# Reshaping a nanobody against acylphosphatase

The target is an acylphosphatase from the Terrabacteria group.

Target sequence: MRYKVRFEGIVQGVGFRYEVYQIATQLKLTGWVRNEMDGSVLCEVQGTNKKIEYLINHLYQVPRFQIDSVIKEEIPIKNESSFRMAN

Starting nanobody, numbered sequentially along the chain: EVQLQASGGGLVQPGGSLRLSCAASGISVSDYVMSWYRQAPGKQREVVATIFVEGLLVYQDSVEGRFTISRDMAKNTVYLQMNSLKPEDTAVYFCNAYNVDNDDADYWGQGTQVTVSS

Structure prediction before any mutation:
């Protein structure tokens, strides 16, 4: 499955994109993550629901992130080989 | 048969320390994402600390700086060193092994009780 995920809160300037990238890579997920001009972080992530839930659950545990909301929307699958940080 | 044997819980005063052990058989801890979870009475089970296959460490906000997850490949064992314990750390602690290449390979140990009380 592939999701567009928007993270809102204190998620920029705190290493959030890098943590998403590291965990997603360890879970063998594909997609990308970037900062948005409104202060949110946008992510497209593809894999099994279990792995995507694992990712989000672990991000909530990181002490320097204050995730106020997570908005998740299913989107069409894309053919990608890695997870990357997009600016 | 996969078995995860958690041990090391007990009763300890606030500010004290405990070391939990999760001895694995039937799998190699080096091939699995290894986590400690905890569940306090009336609460949902929550992840506390995780060590990923390539060594990335992730901690729950409330335990970072106090708890350390580690693994010993020779003993096929994962540890949770818990320092500066607080009453809110009181819970049953479970170890978990998850294989990212096989979602059905998701194993749980029996819990070990940690009680932090004066």
């Amino acid at each position: 499955m592939r999701y567009k995920v928007r993270f809102e809160g204190i998620v920029q300037g705190v290493g959030f994109r890098y943590e998403v990238y590291q965990i997603a890579t360890q879970l063998k997920l594909t997609g990308w993550v970037r900062n948005e001009m409104d202060g949110s972080v946008l992510c497209e992530v593809q894999g099994t629901n279990k792995k995507i839930e694992y990712l989000i659950n672990h991000l909530y545990q990181v002490p320097r992130f204050q995730i106020d909301s997570v908005i998740k929307e299913e989107i069409p699958i894309k053919n990608e080989s890695s997870f990357r940080m997009a600016n | 048969e996969v078995q995860l044997q958690a041990s090391g819980g007990g009763l300890v005063q606030p500010g004290g320390s405990l070391r939990l052990s999760c001895a694995a058989s039937g799998i190699s801890v080096s091939d699995y994402v290894m986590s400690w979870y905890r569940q306090a009475p009336g609460k949902q089970r929550e992840v506390v600390a995780t060590i990923f296959v390539e060594g990335l460490l992730v901690y729950q906000d409330s335990v970072e700086g106090r708890f350390t997850i580690s693994r010993d490949m020779a003993k096929n064992t994962v540890y949770l060193q818990m320092n500066s314990l607080k009453p809110e750390d009181t819970a049953v602690y479970f170890c978990n092994a998850y294989n990212v290449d096989n979602d059905d390979a998701d194993y749980w140990g029996q819990g070990t009780q940690v009680t932090v009380s004066s």

All structures and outcomes here are computed rather than measured, and each shift in binding reflects how a structure prediction model rates that variant's interface.

## CDR3 and the target's lysines

Round 1 makes the change D103→M in the nanobody's CDR3. The aspartate hydrogen-bonds to the target's T48 and K50 and forms a salt bridge with its K51. Predicted affinity falls sharply, and the starting design remains the parent sequence. The model cannot place the variant with confidence. Methionine has no charge to offer this lysine-rich patch, which may matter in the starting arrangement.

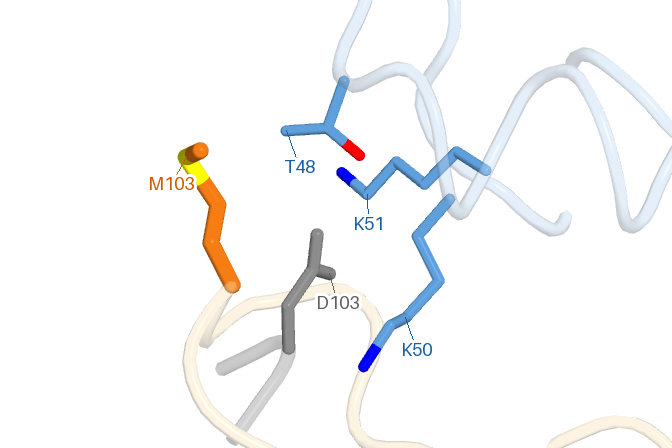
D103→M beside target T48, K50 and K51, with the old side chain in gray, the new one in orange and target residues in blue. Here and below, any dashes link polar atoms that lie close in one sampled model; the description keeps to bonds found in a majority of the models.

Round 2 tries Y98→W, at a CDR3 tyrosine that rests against the target's K50 and Y54. The calculation favors it, and W98 joins the parent sequence. Tryptophan keeps those partners and reaches target L27 and K51 as well, probably because its broader ring covers more of the leucine and the lysines' hydrocarbon stems. The surroundings shift too: binder T50 switches its hydrogen bond from target H58 to Y54.

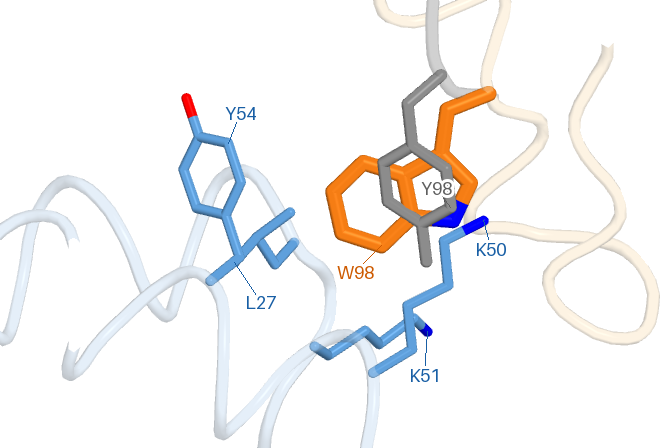
Y98→W with target L27, K50, K51 and Y54.

## CDR1 and CDR2 against the helices

In round 3, E54→V replaces a CDR2 glutamate that only grazes the target's Q26. The variant ranks lower and is dropped. Valine makes the same glancing contact, and binder V100 even gains one with target K28, so the contacts do not explain the loss.

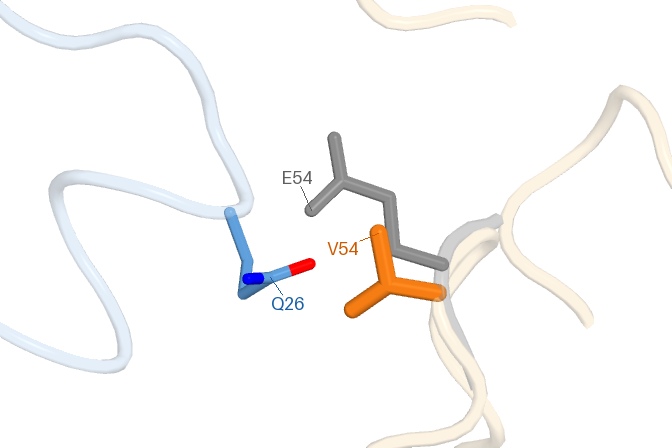
E54→V near target Q26.

Round 4 turns to CDR1 with S35→I, where the serine has no lasting contact with the target. The result is a predicted gain, and I35 is carried forward. Isoleucine lies against target Y54, and the binder's V47 and T50 now press on that tyrosine too. The larger, nonpolar side chain seems to complete a snug seat for the ring.

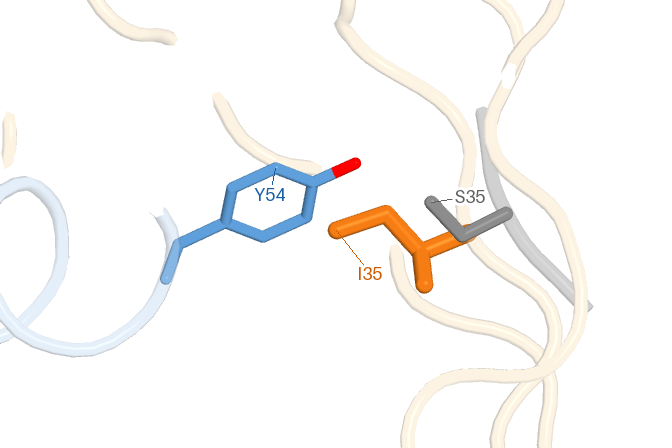
S35→I with target Y54.

Round 5 tests L56→R in CDR2, where leucine leans on the target's Q22 and Q26. Predicted affinity falls, so leucine stays. Arginine retains both contacts and adds a hydrogen bond to Q22. That bond may not repay the cost of confining a flexible, charged side chain.

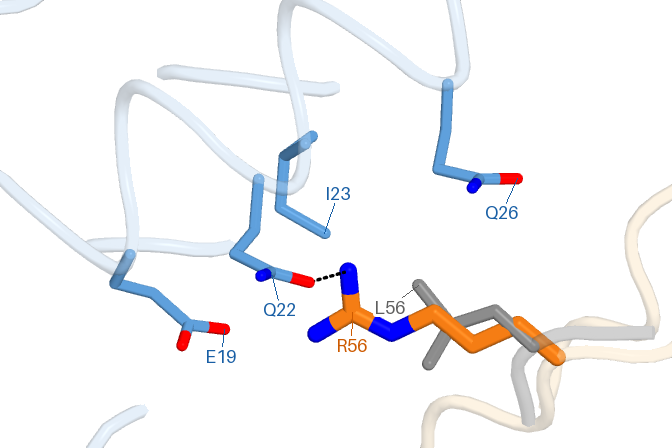
L56→R among target E19, Q22, I23 and Q26.

Round 6 combines T50→P, F52→W, L56→H and D103→E. In the parent sequence, binder T50 hydrogen-bonds to target Y54, F52 touches Q26, L27 and Y54, L56 meets Q22 and Q26, and D103 engages T48 and K51. The set is strongly disfavored by the calculation and is discarded. No reliable binding arrangement emerges. Proline removes a hydroxyl and tryptophan could crowd its site, but the effects cannot be separated.

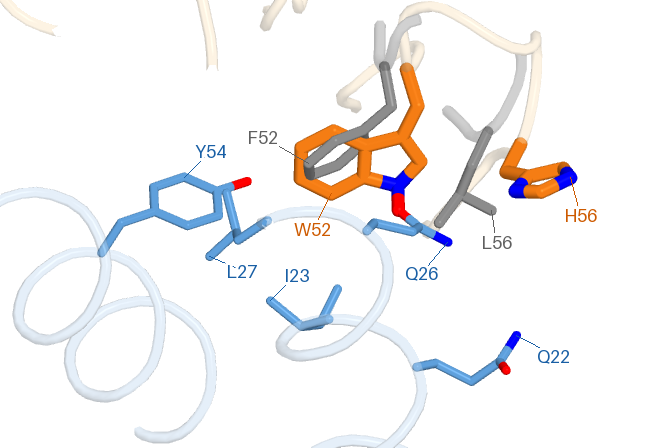
F52→W and L56→H with target Q22, I23, Q26, L27 and Y54.

Round 7 brings together I35→S, E54→L, V58→T and N102→D. Binder I35 sits against target Y54, E54 brushes Q26, V58 skims I23, Y54 and H58, and N102 has no regular partner. A large predicted loss follows, and none of the changes is kept. The binder's new L54 engages target Q26 and its T58 meets target H58, while D102 finds no partner. However, binder S35, V47 and T50 no longer press against target Y54. Undoing round 4 plausibly contributes, though the other changes may share the blame.

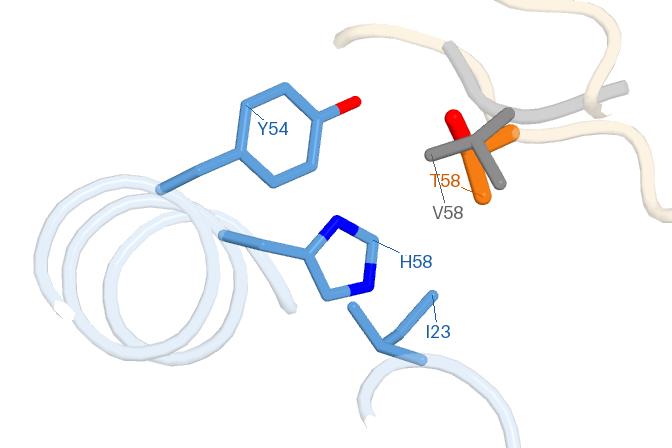
V58→T with target I23, Y54 and H58.

Round 8 makes T50→N alone, at the binder threonine that both touches and hydrogen-bonds to target Y54. This is predicted to destabilize the complex severely, and threonine is retained. The model finds no convincing placement. Asparagine can also form hydrogen bonds, so threonine's compact, branched shape and the position of its hydroxyl are probably what suit this spot.

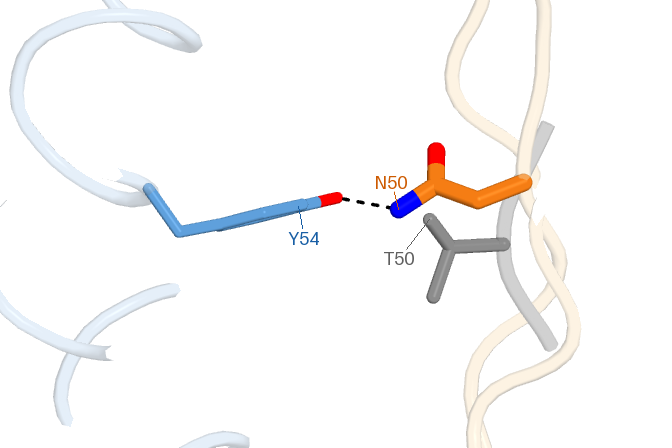
T50→N beside target Y54.

## The loops around the target's Q26 and L27

Round 9 introduces V100→G in CDR3. The valine nestles against target L27, K28 and K51, and its backbone hydrogen-bonds to K51. The variant ranks far lower and is set aside. Glycine preserves the backbone bond but loses the packing, which suggests that the side chain does real work. Added loop flexibility may also hurt.

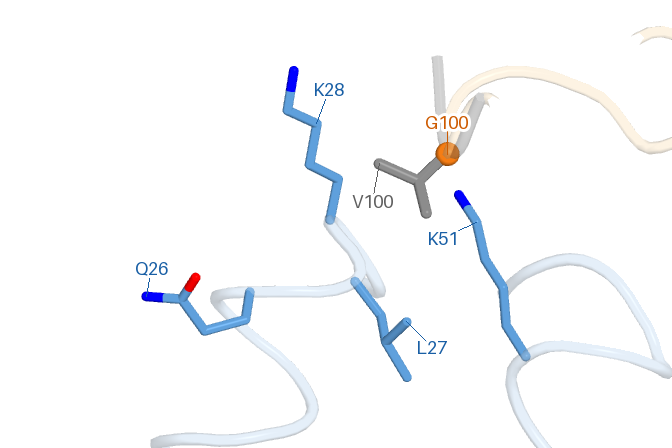
V100→G with target Q26, L27, K28 and K51.

Round 10 bundles F52→L, N96→D, V100→I and D101→F. Binder F52 covers target Q26, L27 and Y54, N96 hydrogen-bonds to K50, V100 meets L27, K28 and K51, and D101 forms a salt bridge with K28. Predicted affinity drops steeply, leaving the parent sequence as it was. The complex is too uncertain to read contacts from. Losing an aromatic ring or a charge pair could each be costly, but this round isolates neither.

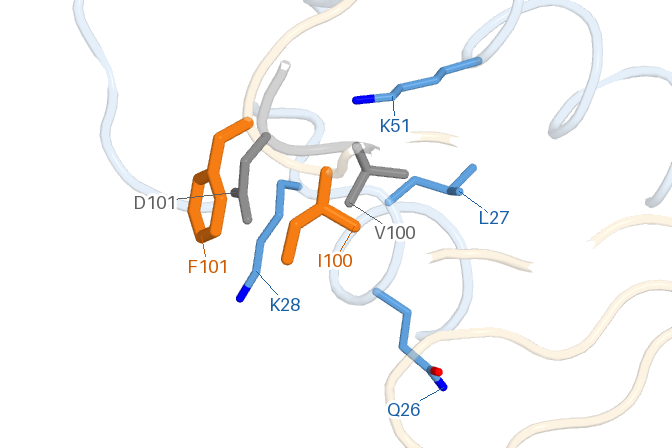
V100→I and D101→F with target Q26, L27, K28 and K51.

Round 11 tries L56→Y, again at the CDR2 leucine beside target Q22 and Q26. Predicted affinity is essentially unchanged, and leucine remains. Tyrosine holds on to Q26 but not Q22, so the position appears to tolerate a ring without necessarily profiting from it.

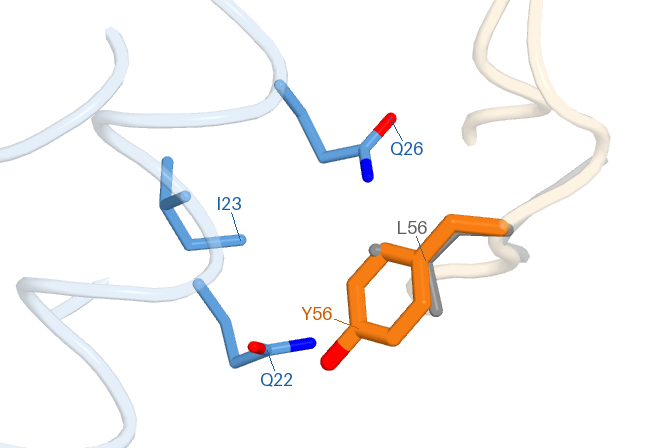
L56→Y with target Q22, I23 and Q26.

Round 12 takes F52→L by itself, replacing the binder ring that spans target Q26, L27 and Y54. The calculation strongly disfavors it, and F52 stays. Leucine reaches only Q26. Being hydrophobic is apparently not enough here, and the ring's length and flat face seem necessary to bridge to L27 and Y54. This change could by itself account for a loss like that of round 10.

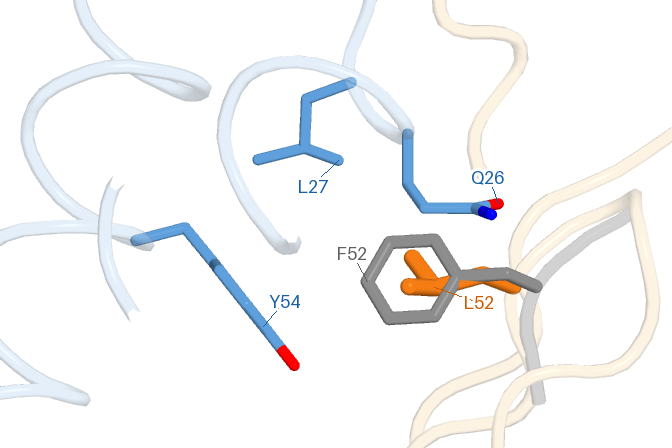
F52→L with target Q26, L27 and Y54.

## Around the target's K50 and Y54

Round 13 applies F52→Y, N96→T, W98→Q and D103→Y. Binder F52 contacts target Q26, L27 and Y54, N96 bonds to K50, W98 spreads over L27, K50, K51 and Y54, and D103 pairs with T48 and K51. The combination brings a large predicted loss and goes no further. The model yields no trustworthy complex. Given round 2, removing the tryptophan is a reasonable suspect, though it is not tested alone.

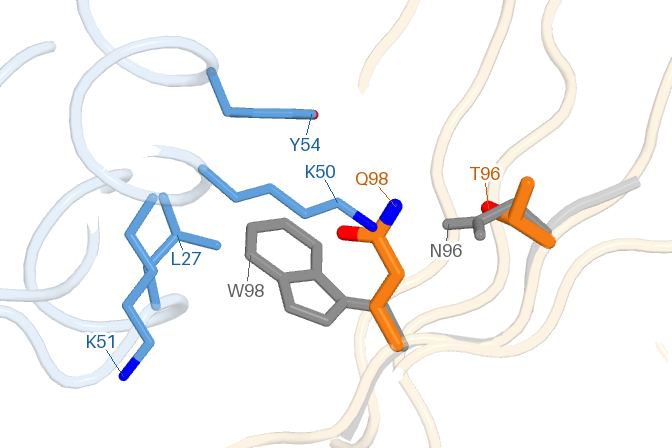
W98→Q and N96→T with target L27, K50, K51 and Y54, the variant laid onto the parent sequence's pose.

In round 14, D106→V replaces a CDR3 aspartate that forms a salt bridge with target K50. The variant ranks about level, and the parent sequence keeps its aspartate. Valine rests against the same lysine. Nonpolar contact may make up for the charge pair, or the bridge may be worth little to begin with.

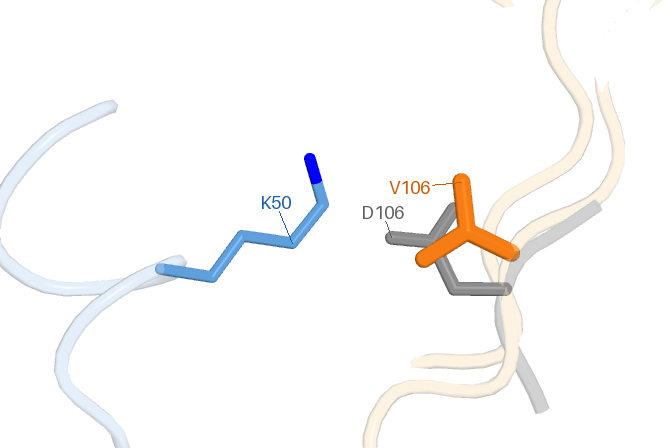
D106→V beside target K50.

Round 15 makes I35→Q at the CDR1 isoleucine that supports target Y54. The change is predicted to destabilize the complex and is not adopted. Glutamine hardly reaches the tyrosine, and binder V100 slips away from target L27. With serine and glutamine both trailing isoleucine, this site seems to prefer nonpolar bulk.

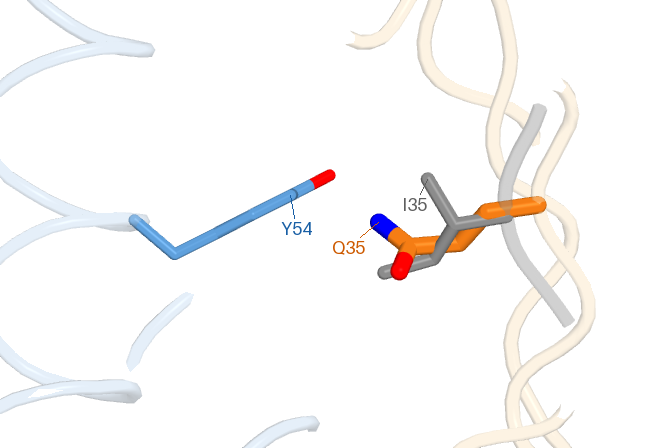
I35→Q with target Y54.

Round 16 tests D103→H, at the binder aspartate that now hydrogen-bonds to target T48 and forms a salt bridge with K51. The calculation shows no real preference, so D103 stays. Histidine makes no persistent contact, but the neighboring binder D104 takes over at T48 and K51. The loop can apparently substitute one aspartate for another. Round 1 used a different replacement in an earlier parent sequence, so its loss need not mean that D103 is indispensable.

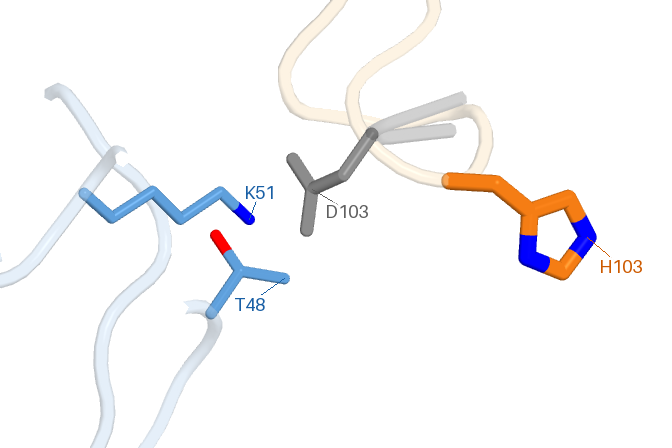
D103→H with target T48 and K51.

## The CDR2 edge and its surroundings

Round 17 tries L56→T, once more at the binder leucine lying along target Q22 and Q26. Predicted affinity falls, and the change is dropped. Threonine loses Q22 and only skims Q26, so it is probably too short to cover this stretch of helix.

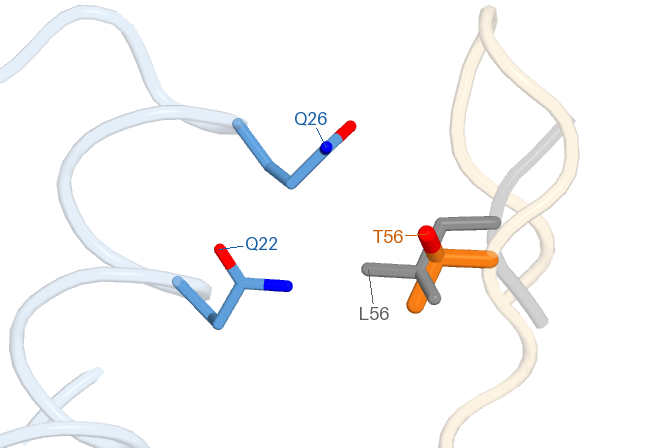
L56→T with target Q22 and Q26.

Round 18 combines S28→T, L56→W, V58→L and D106→E. Binder S28 has no stable target contact, L56 meets target Q22 and Q26, V58 lightly brushes I23, Y54 and H58, and D106 pairs with K50. The set is favored by the calculation and becomes the parent sequence.

Binder W56 extends its reach to target I23, and L58 settles firmly against I23, Y54 and H58. Binder E106 keeps the salt bridge while also lying along target K50, and T28 stays clear of the interface. Elsewhere, binder Y37 gains a hydrogen bond to target K50, D104 replaces D103 at T48, and V100 loses L27. Fuller coverage of the helices is a plausible reason for the gain, but no single change can be credited.

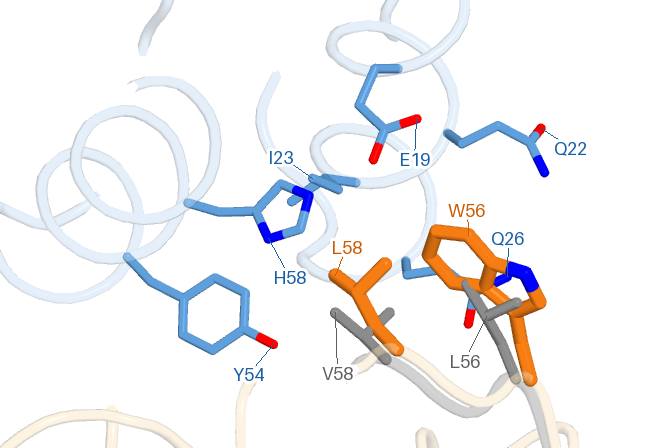
L56→W and V58→L with target E19, Q22, I23, Q26, Y54 and H58.

## The whole interface

The best design overall carries S28→T, S35→I, L56→W, V58→L, Y98→W and D106→E. It ranks far higher than the starting nanobody, and the model is confident in its interface.

Final sequence: EVQLQASGGGLVQPGGSLRLSCAASGITVSDYVMIWYRQAPGKQREVVATIFVEGWLLYQDSVEGRFTISRDMAKNTVYLQMNSLKPEDTAVYFCNAWNVDNDDAEYWGQGTQVTVSS

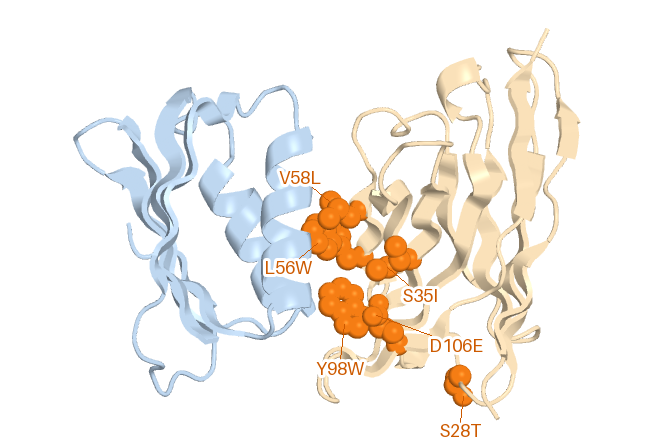
The final complex, with the target in pale blue, the binder in pale orange and side chains that differ from the start as orange spheres.

The predictions favor a binder that surrounds the target's Y54 and covers nearby I23 and L27. On the nanobody, that means nonpolar bulk at 35, threonine at 50, phenylalanine at 52 and tryptophan at 98, with valine at 100 reaching target K51. Binder position 56 appears to suit a sizable, uncharged side chain. Tryptophan there and leucine at 58 are favored only as part of a set.

Around this core, the modelled complex places acidic binder residues by the target's lysines: D101 at K28, D104 at T48 and K51, and E106 at K50. Some of this is negotiable, since binder 106 tolerates valine and D104 can stand in for D103.

The calculations argue against shrinking binder 52 or 100, putting serine or glutamine at 35, swapping T50 for asparagine, and using arginine or threonine at 56. They also disfavor valine at binder 54 and, at least in the starting design, methionine at 103. What they reward most consistently is close, well-shaped packing around the target's Y54.